# Tuning a minibinder against a SUI1 domain

The target was a SUI1 domain-containing protein from flowering plants (Mesangiospermae), and the binder was a 64-residue minibinder with three helices.

Target sequence: MVEVGIYQIPTSSLDPFAEAKETDAPGAKEYVHIRIQQRNGKKSLTTVQGLKKEFSYEKILKDLKKELCCNGNVVHDKELGKIIQLQGDQRKNVSHFLIHARLARKDQIKIHGF

Starting binder: PSPRERGQRYFRILLLALMGNEELSEAELRRGFRELKELHREYMSEEFDEEANKEFERMLRRRN

This is the structural model for those sequences.
């Protein structure tokens, strides 16, 4: 017998988060996605995708590493383009950096993960 | 640090990131720099604006 979480809603017809999945803002809507990847046993990774292409991601990373006191890397994904990887759960810290540096508005940032 | 000092530090970080993109033309860099100043205009005192202009032109010369 498998105990299934009562909070799970298997029907796609009732999706309480779907009502906000489509933003109402017309025009060019570009989001910055901040994700957490939990790796086996050691350290999670925070990824940042979708920053403006005119900026050098390597230079941004250099300053992110200083500001957040963490290691990081820029990787190239064939479908998503350049992605900044930061060691640890930096979701809060990087979102604050982006907003205060005016790299993104709060409503342009999507934070994913647990 | 004060909100002004933090904003000026962030402006410098983004200026370096803009100028580090070797694929941009000079015209694109000048447009990006102008837009960056507009985004941070509340931190752009006369003194800081002059400093930013000097730094931008210095970095342009280094690219050539």
């Amino acid at each position: 017998m498998v105990e299934v979480g009562i909070y799970q809603i298997p029907t796609s017809s009732l999706d309480p988060f779907a009502e906000a999945k489509e933003t109402d803002a017309p025009g060019a809507k570009e989001y910055v996605h901040i994700r957490i990847q939990q790796r086996n046993g050691k350290k999670s990774l925070t990824t940042v995708q979708g920053l403006k292409k005119e900026f050098s991601y390597e230079k941004i990373l250099k300053d992110l590493k200083k500001e957040l006191c963490c290691n990081g890397n820029v990787v190239h994904d064939k479908e998503l383009g350049k992605i900044i990887q930061l060691q640890g759960d930096q979701r809060k810290n990087v979102s604050h950096f982006l907003i205060h540096a005016r790299l993104a508005r709060k409503d342009q940032i999507k934070i994913h993960g647990f | 640090p004060s909100p002004r000092e933090r904003g000026q530090r962030y402006f410098r970080i983004l200026l370096l990131a803009l100028m580090g993109n070797e694929e941009l033309s000079e015209a694109e860099l000048r447009r990006g720099f102008r837009e960056l100043k507009e985004l941070h205009r509340e931190y752009m005192s006369e003194e800081f604006d002059e400093e930013a202009n000097k730094e931008f032109e210095r970095m342009l010369r280094r690219r050539n």

The site on the target comprised a loop from K53 to S56, a helix bearing I60 and the acidic D63 and E67, and a second helical stretch with F97, H100 and A101, followed by R102 and L103. The binder laid its first helix across this surface, with further contacts from the following loop and its second helix.

Each round made substitutions in the template, meaning the best design so far. All structures and binding outcomes here were predicted by computation, and none was measured.

## Round 1: Positions 16 and 54

Binding was evaluated for L to R at position 16 with K to R at position 54, and the pair was predicted to help. On the binder's first helix, L16 had only grazed target K59, whereas R16 formed a salt bridge with target D63. Binder position 54, on the third helix, made no steady contact with either side chain. The new charge pair was the likelier cause, although the substitutions were not tested apart. Both entered the template.

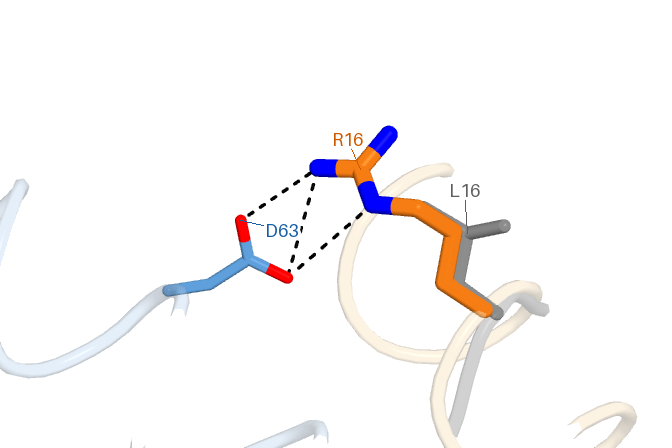
L to R at position 16 beside target D63, with the old side chain in gray, the new one in orange and the target residue in blue. In every panel, a dashed line is a polar contact in that particular model; the text counts only contacts that most of the models share.

## Round 2: Positions 21 and 32

The variant with N to D at position 21 and G to L at position 32 was dropped, as it was predicted to bind far worse. Binder N21, in the loop, had hydrogen bonded to the backbone of target K53 and E54, while G32 on the second helix had no steady contact. The variant could not be placed confidently on the target. Aspartate lacks asparagine's hydrogen bond donor and would bring negative charge near E54, but the leucine may also have contributed.

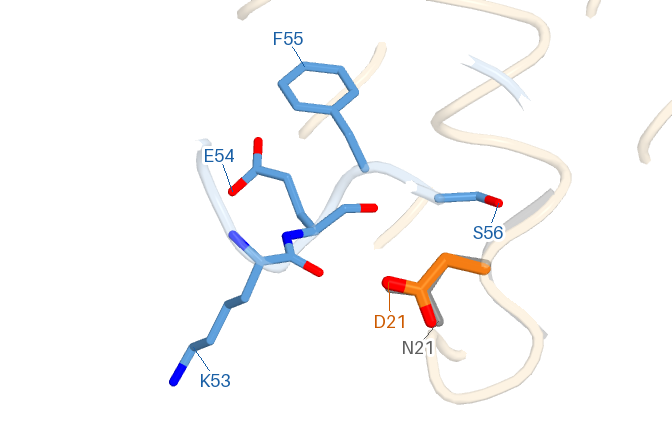
N to D at position 21, overlaid on the earlier pose beside target K53, E54, F55 and S56.

## Round 3: Position 14

After L to F at position 14, predicted binding was sharply reduced. Binder L14 had rested against target A101 and L103, and with phenylalanine no reliable binding arrangement emerged. Both side chains are hydrophobic, so the ring was probably too bulky for this spot on the first helix.

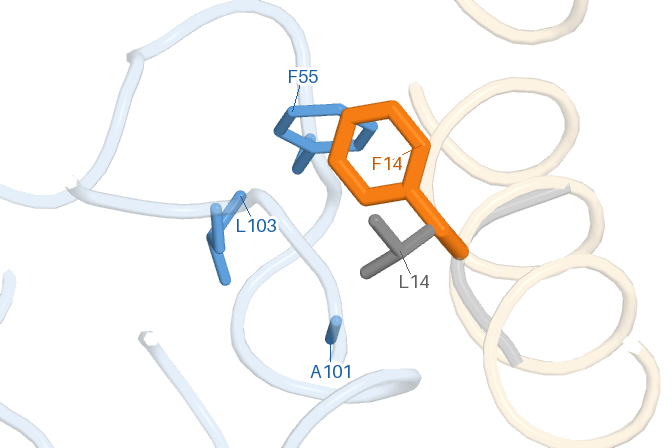
L to F at position 14, overlaid on the earlier pose beside target F55, A101 and L103.

## Round 4: Position 24

Applied to the template, L to R at position 24 was about neutral for modelled binding. In the binder's loop, arginine preserved leucine's packing against target E54 and added a salt bridge to it, while binder H40 stopped packing against target R102. Charge pairs exposed to water often yield little, which may have applied here. The template kept L24.

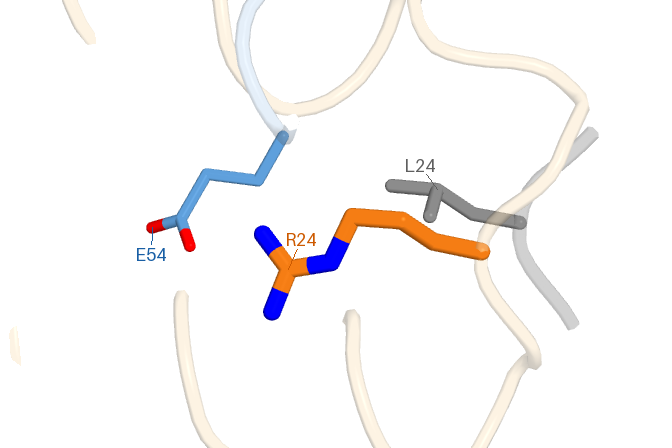
L to R at position 24 beside target E54.

## Round 5: Position 64

Introduced into the binder, N to Q at position 64 improved the predicted affinity. This was the last residue in the chain, and neither amide touched the target steadily, so the contacts did not explain the gain. Q64 was carried forward.

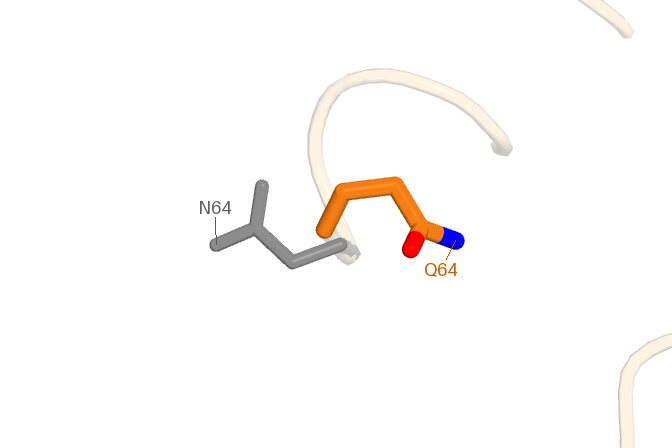
N to Q at position 64, with no target residue near enough to draw.

## Round 6: Positions 34 and 40

In computed binding, the variant with R to E at position 34 and H to F at position 40 was essentially unchanged. Both sat on the binder's second helix, where position 34 had no steady contact before or after. F40 still leaned on target R102 but lacked histidine's hydrogen bond to the backbone of target A101.

Other contacts shifted too: binder L39 gained packing against R102, for example, while binder Y43 lost its hydrogen bond to it. Gains and losses may have cancelled, and neither substitution was kept.

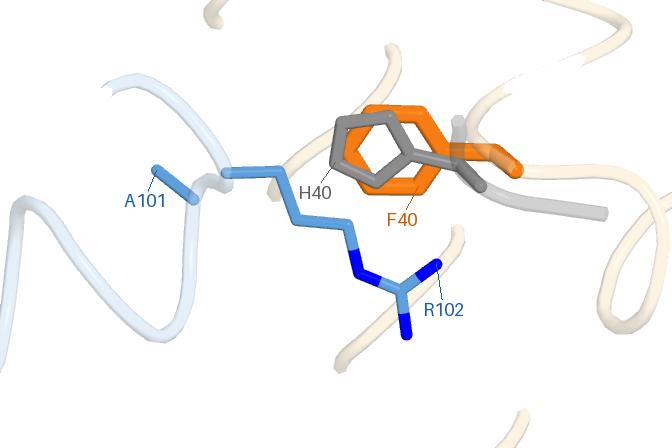
H to F at position 40 beside target A101 and R102.

## Round 7: Positions 10 and 13

Y to F at position 10 was evaluated with I to R at position 13, and together they badly hurt predicted binding. On the first helix, binder Y10 had lain against target F97, H100 and A101, and I13 against target D63, E67 and F97. The variant had no dependable pose and was set aside. Removing the tyrosine hydroxyl or putting a long, charged side chain beside F97 could each have been responsible.

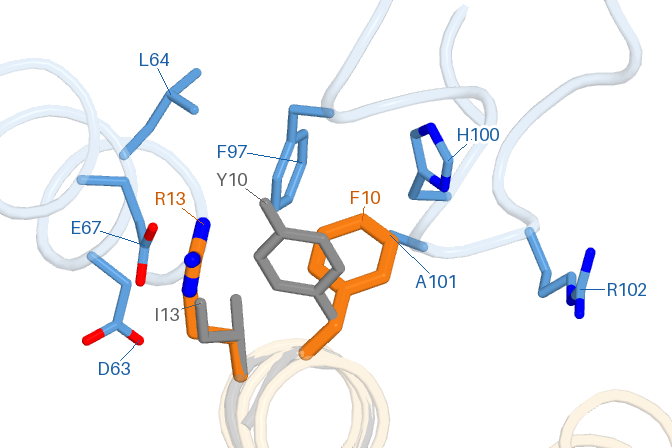
Y to F at position 10 and I to R at position 13, overlaid on the earlier pose near target D63, E67, F97, H100 and A101.

## Round 8: Positions 9 and 13

The variant with R to Y at position 9 and I to N at position 13 was one to discard, with far weaker binding expected. Binder R9 had formed a salt bridge with target E67, and I13 had supplied hydrophobic packing one helical turn away. No confident complex was obtained. The pair removed both a positive charge and a nonpolar surface, and their effects could not be separated.

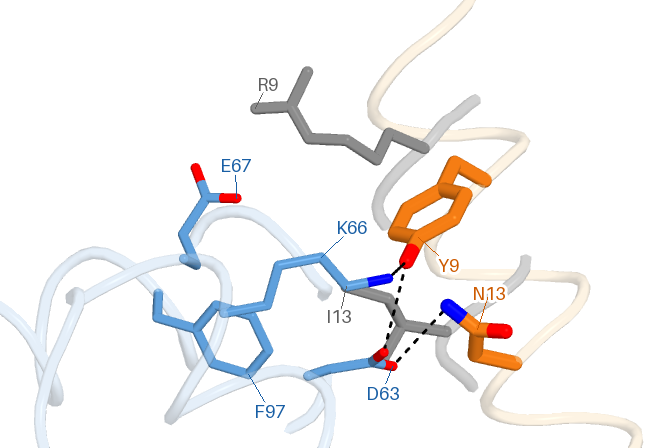
R to Y at position 9 and I to N at position 13 with target D63, K66, E67 and F97.

## Round 9: Position 10

After Y to I at position 10, modelled binding fell steeply, and the binder no longer settled into a trustworthy pose. This time position 10 changed alone. A short, branched isoleucine probably could not cover target F97, H100 and A101 as the broad tyrosine ring had. Y10 stayed.

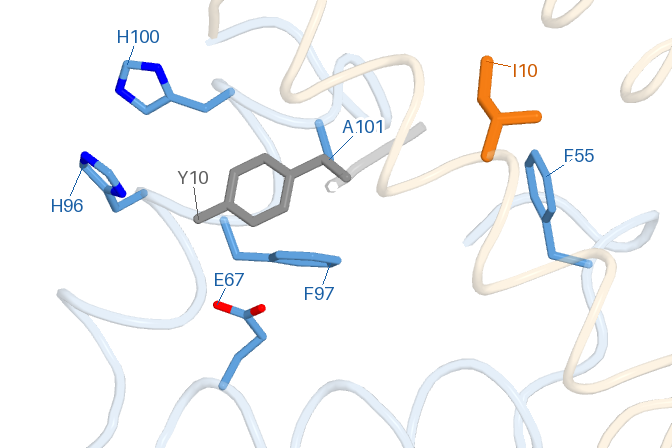
Y to I at position 10, overlaid on the earlier pose near target H96, F97, H100 and A101.

## Round 10: Position 16

Applied to the template, R to Y at position 16 was predicted to be roughly neutral. The salt bridge to target D63 gave way to a glancing contact with target K59, and binder I13 lost its packing against target E67. The bridge therefore seemed dispensable, a reason for caution in crediting it with the gain in round 1. The template retained R16.

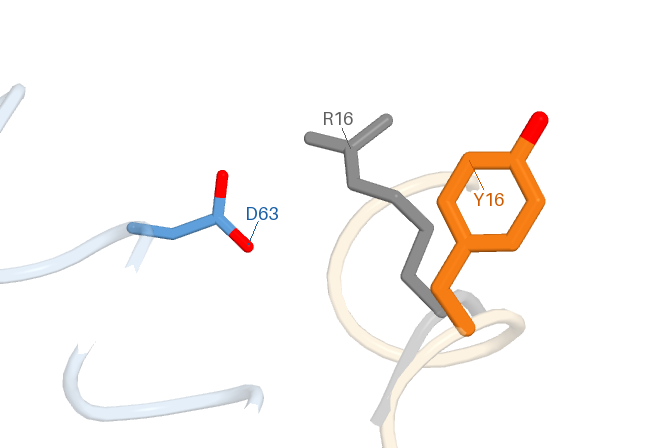
R to Y at position 16 beside target D63.

## Round 11: Position 14

Introduced into the binder, L to A at position 14 gave a greatly improved computed affinity and was carried forward. Alanine only brushed target A101 and L103, where leucine had packed against them. Elsewhere, binder L39 gained packing against target R102, while binder L18 lost its packing against target E54 and Y43 its hydrogen bond to R102.

With round 3, this gave an order by size: alanine ahead of leucine, and leucine ahead of phenylalanine. A small side chain may have let the helix seat with less crowding.

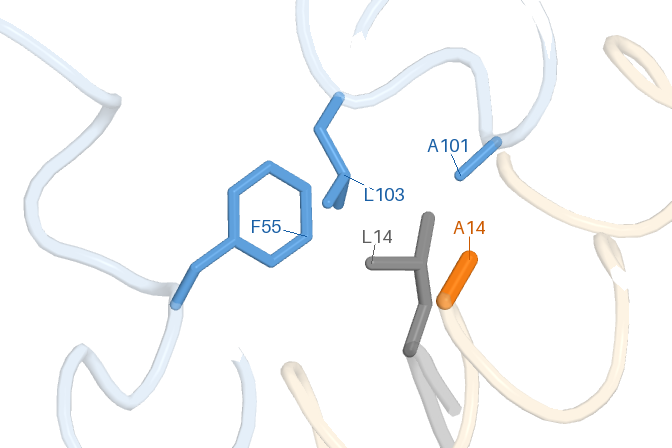
L to A at position 14 beside target F55, A101 and L103.

## Round 12: Position 17

In predicted binding, the variant with A to V at position 17 was severely impaired. Binder A17 had nestled against target F55 and I60, with a hydrogen bond between its backbone and that of target S56. Valine kept these contacts and also reached target K59 and L103, while binder I13 lost its packing against target E67. The added contacts probably reflected crowding where the two backbones ran close, and valine is also less suited to helices. A17 stayed.

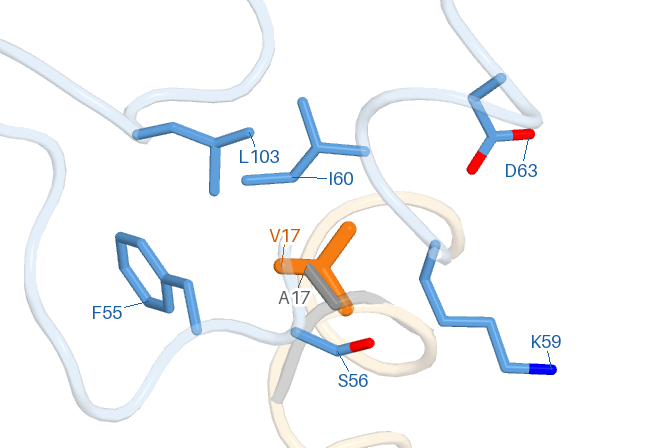
A to V at position 17 among target F55, S56, K59, I60 and L103.

## Round 13: Positions 40 and 43

Binding was evaluated for H to F at position 40 with Y to F at position 43, which neither helped nor hurt appreciably in the prediction. Binder F40 preserved the packing against target A101 and R102 without histidine's hydrogen bond, and either ring at position 43 merely skimmed R102. These polar groups on the second helix appeared to add little. The template was left alone.

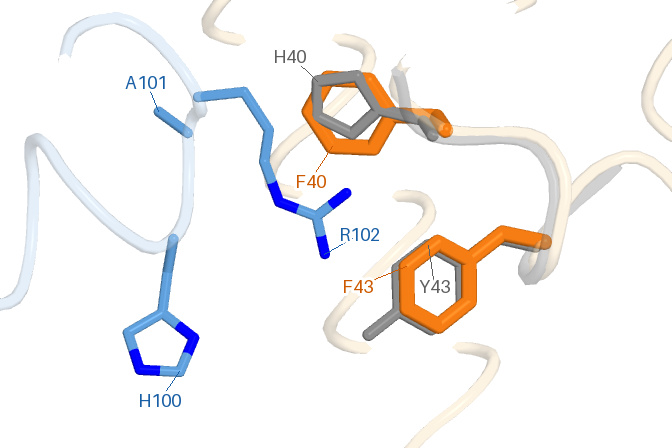
H to F at position 40 and Y to F at position 43 beside target H100, A101 and R102.

## Round 14: Positions 9 and 17

The variant with R to F at position 9 and A to L at position 17 was dropped, with far worse binding predicted. It found no convincing placement on the target. Phenylalanine could not replace the salt bridge to target E67, and leucine needed more room than alanine against target F55 and I60. Crowding would agree with round 12, though this pair did not isolate it.

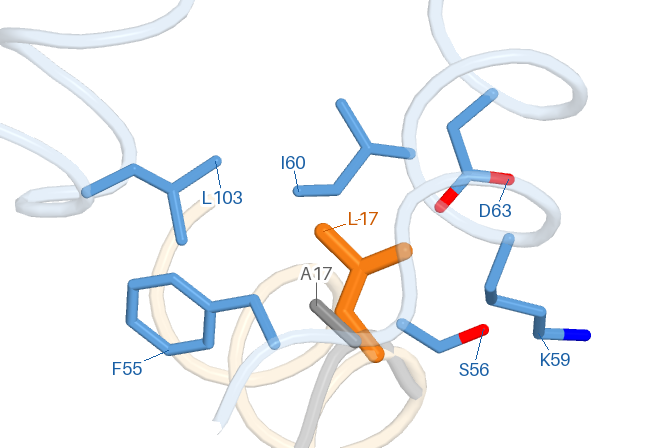
A to L at position 17 with target F55, S56, K59, I60 and L103.

## Round 15: Position 43

After Y to F at position 43 alone, expected binding was about the same. Both binder rings made only marginal contact with target R102, so the hydroxyl apparently mattered little, in line with round 13. The substitution was not adopted.

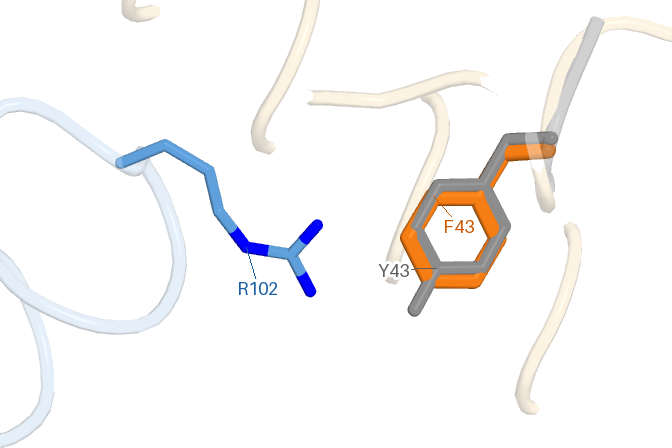
Y to F at position 43 beside target R102.

## Round 16: Positions 9 and 43

Applied to the template, R to H at position 9 with Y to D at position 43 was close to neutral for computed binding. Binder H9 replaced the salt bridge to target E67 with a hydrogen bond and packing, which may have compensated. D43 lost tyrosine's light touch on target R102, and the salt bridge from binder E42 to R102 also disappeared. Neither substitution was carried forward.

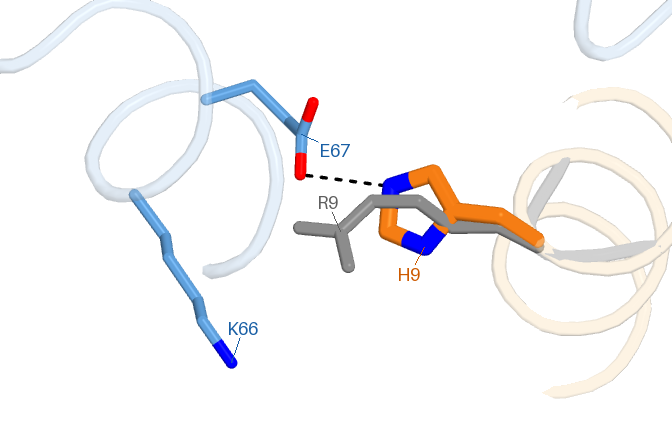
R to H at position 9 beside target K66 and E67.

## Round 17: Positions 10 and 17

Introduced together, Y to F at position 10 and A to T at position 17 left the predicted affinity heavily compromised, with no reliable pose. Threonine branches like valine and may have crowded target F55 and I60. However, both variants that put phenylalanine at position 10 fared badly, so a role for the tyrosine hydroxyl remained possible. The template stood.

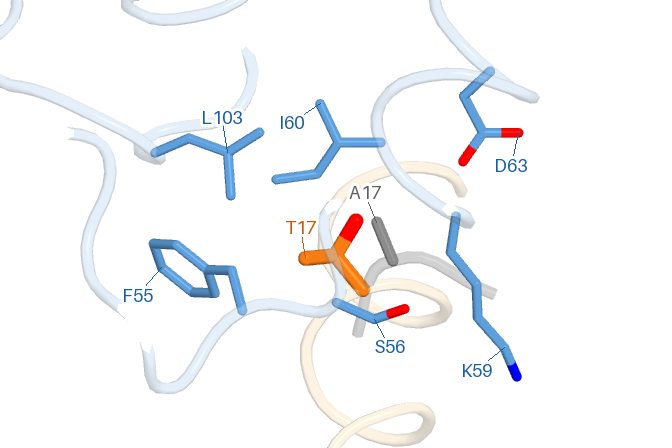
A to T at position 17 with target F55, S56, K59, I60 and L103.

## Round 18: Position 42

In modelled binding, the variant with E to R at position 42 was practically unchanged. Binder E42 had formed a salt bridge from the second helix to target R102, whereas arginine made no lasting contact. Tolerance of a full charge reversal suggested that this bridge contributed little. E42 was retained.

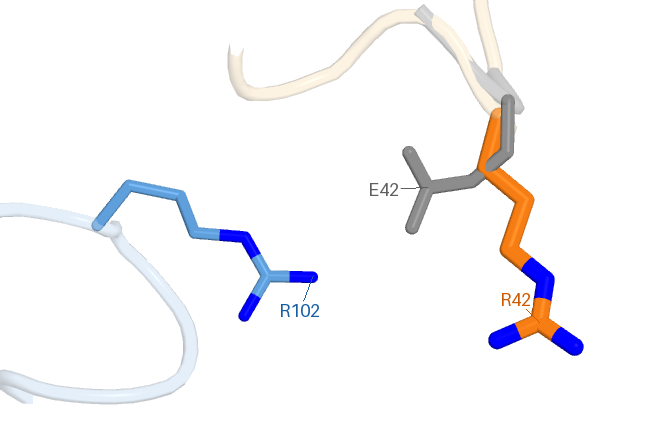
E to R at position 42 beside target R102.

## Round 19: Position 18

Binding was evaluated for L to Y at position 18, which was predicted to hurt. On the first helix, binder L18 had lightly touched target E54 and F55. Tyrosine packed against E54, but binder H40 lost its hydrogen bond to the backbone of target A101. That bond had seemed expendable earlier, so its loss may have signalled a wider shift caused by the larger ring. L18 stayed.

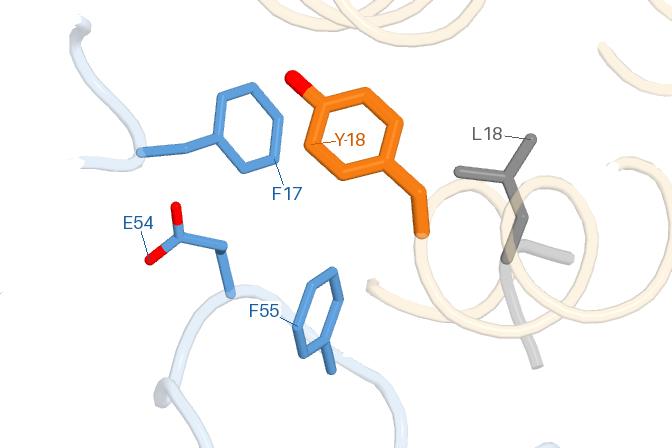
L to Y at position 18 beside target F17, E54 and F55.

## What this target wants from a binder

The best design was the variant from round 11, predicted to bind far better than the start and modelled with a confident interface. It carried L to A at position 14, L to R at position 16, K to R at position 54 and N to Q at position 64.

Final binder: PSPRERGQRYFRIALRALMGNEELSEAELRRGFRELKELHREYMSEEFDEEANREFERMLRRRQ

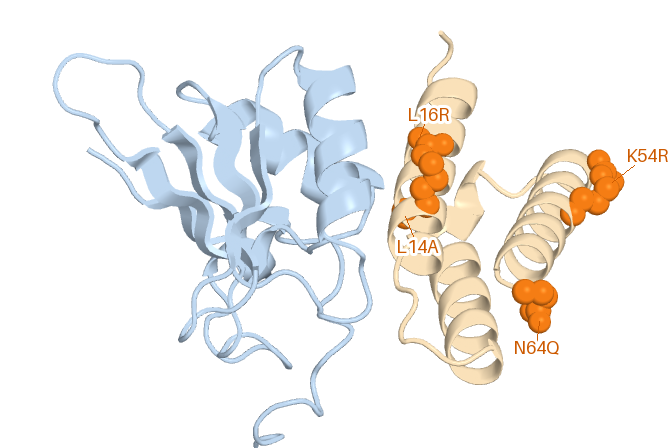
The final complex, with the target in pale blue, the binder in pale orange and side chains that differ from the start as orange spheres.

The predictions favored a closely fitting first helix on the binder, with tyrosine at position 10 against target F97, H100 and A101, and alanine at positions 14 and 17. They also favored keeping the hydrophobic I13 and the loop's hydrogen-bonding N21, although those were changed only in pairs. Arginines at binder positions 9 and 16 complemented target E67 and D63, but variants with H9 or Y16 did about as well. Binder positions 24, 40, 42 and 43 likewise tolerated the alternatives tried.

The changes to avoid, on these predictions, were larger side chains at binder positions 14 and 17, tyrosine at 18, and isoleucine in place of the ring at 10. Fit along the first helix appeared to matter more than any single salt bridge.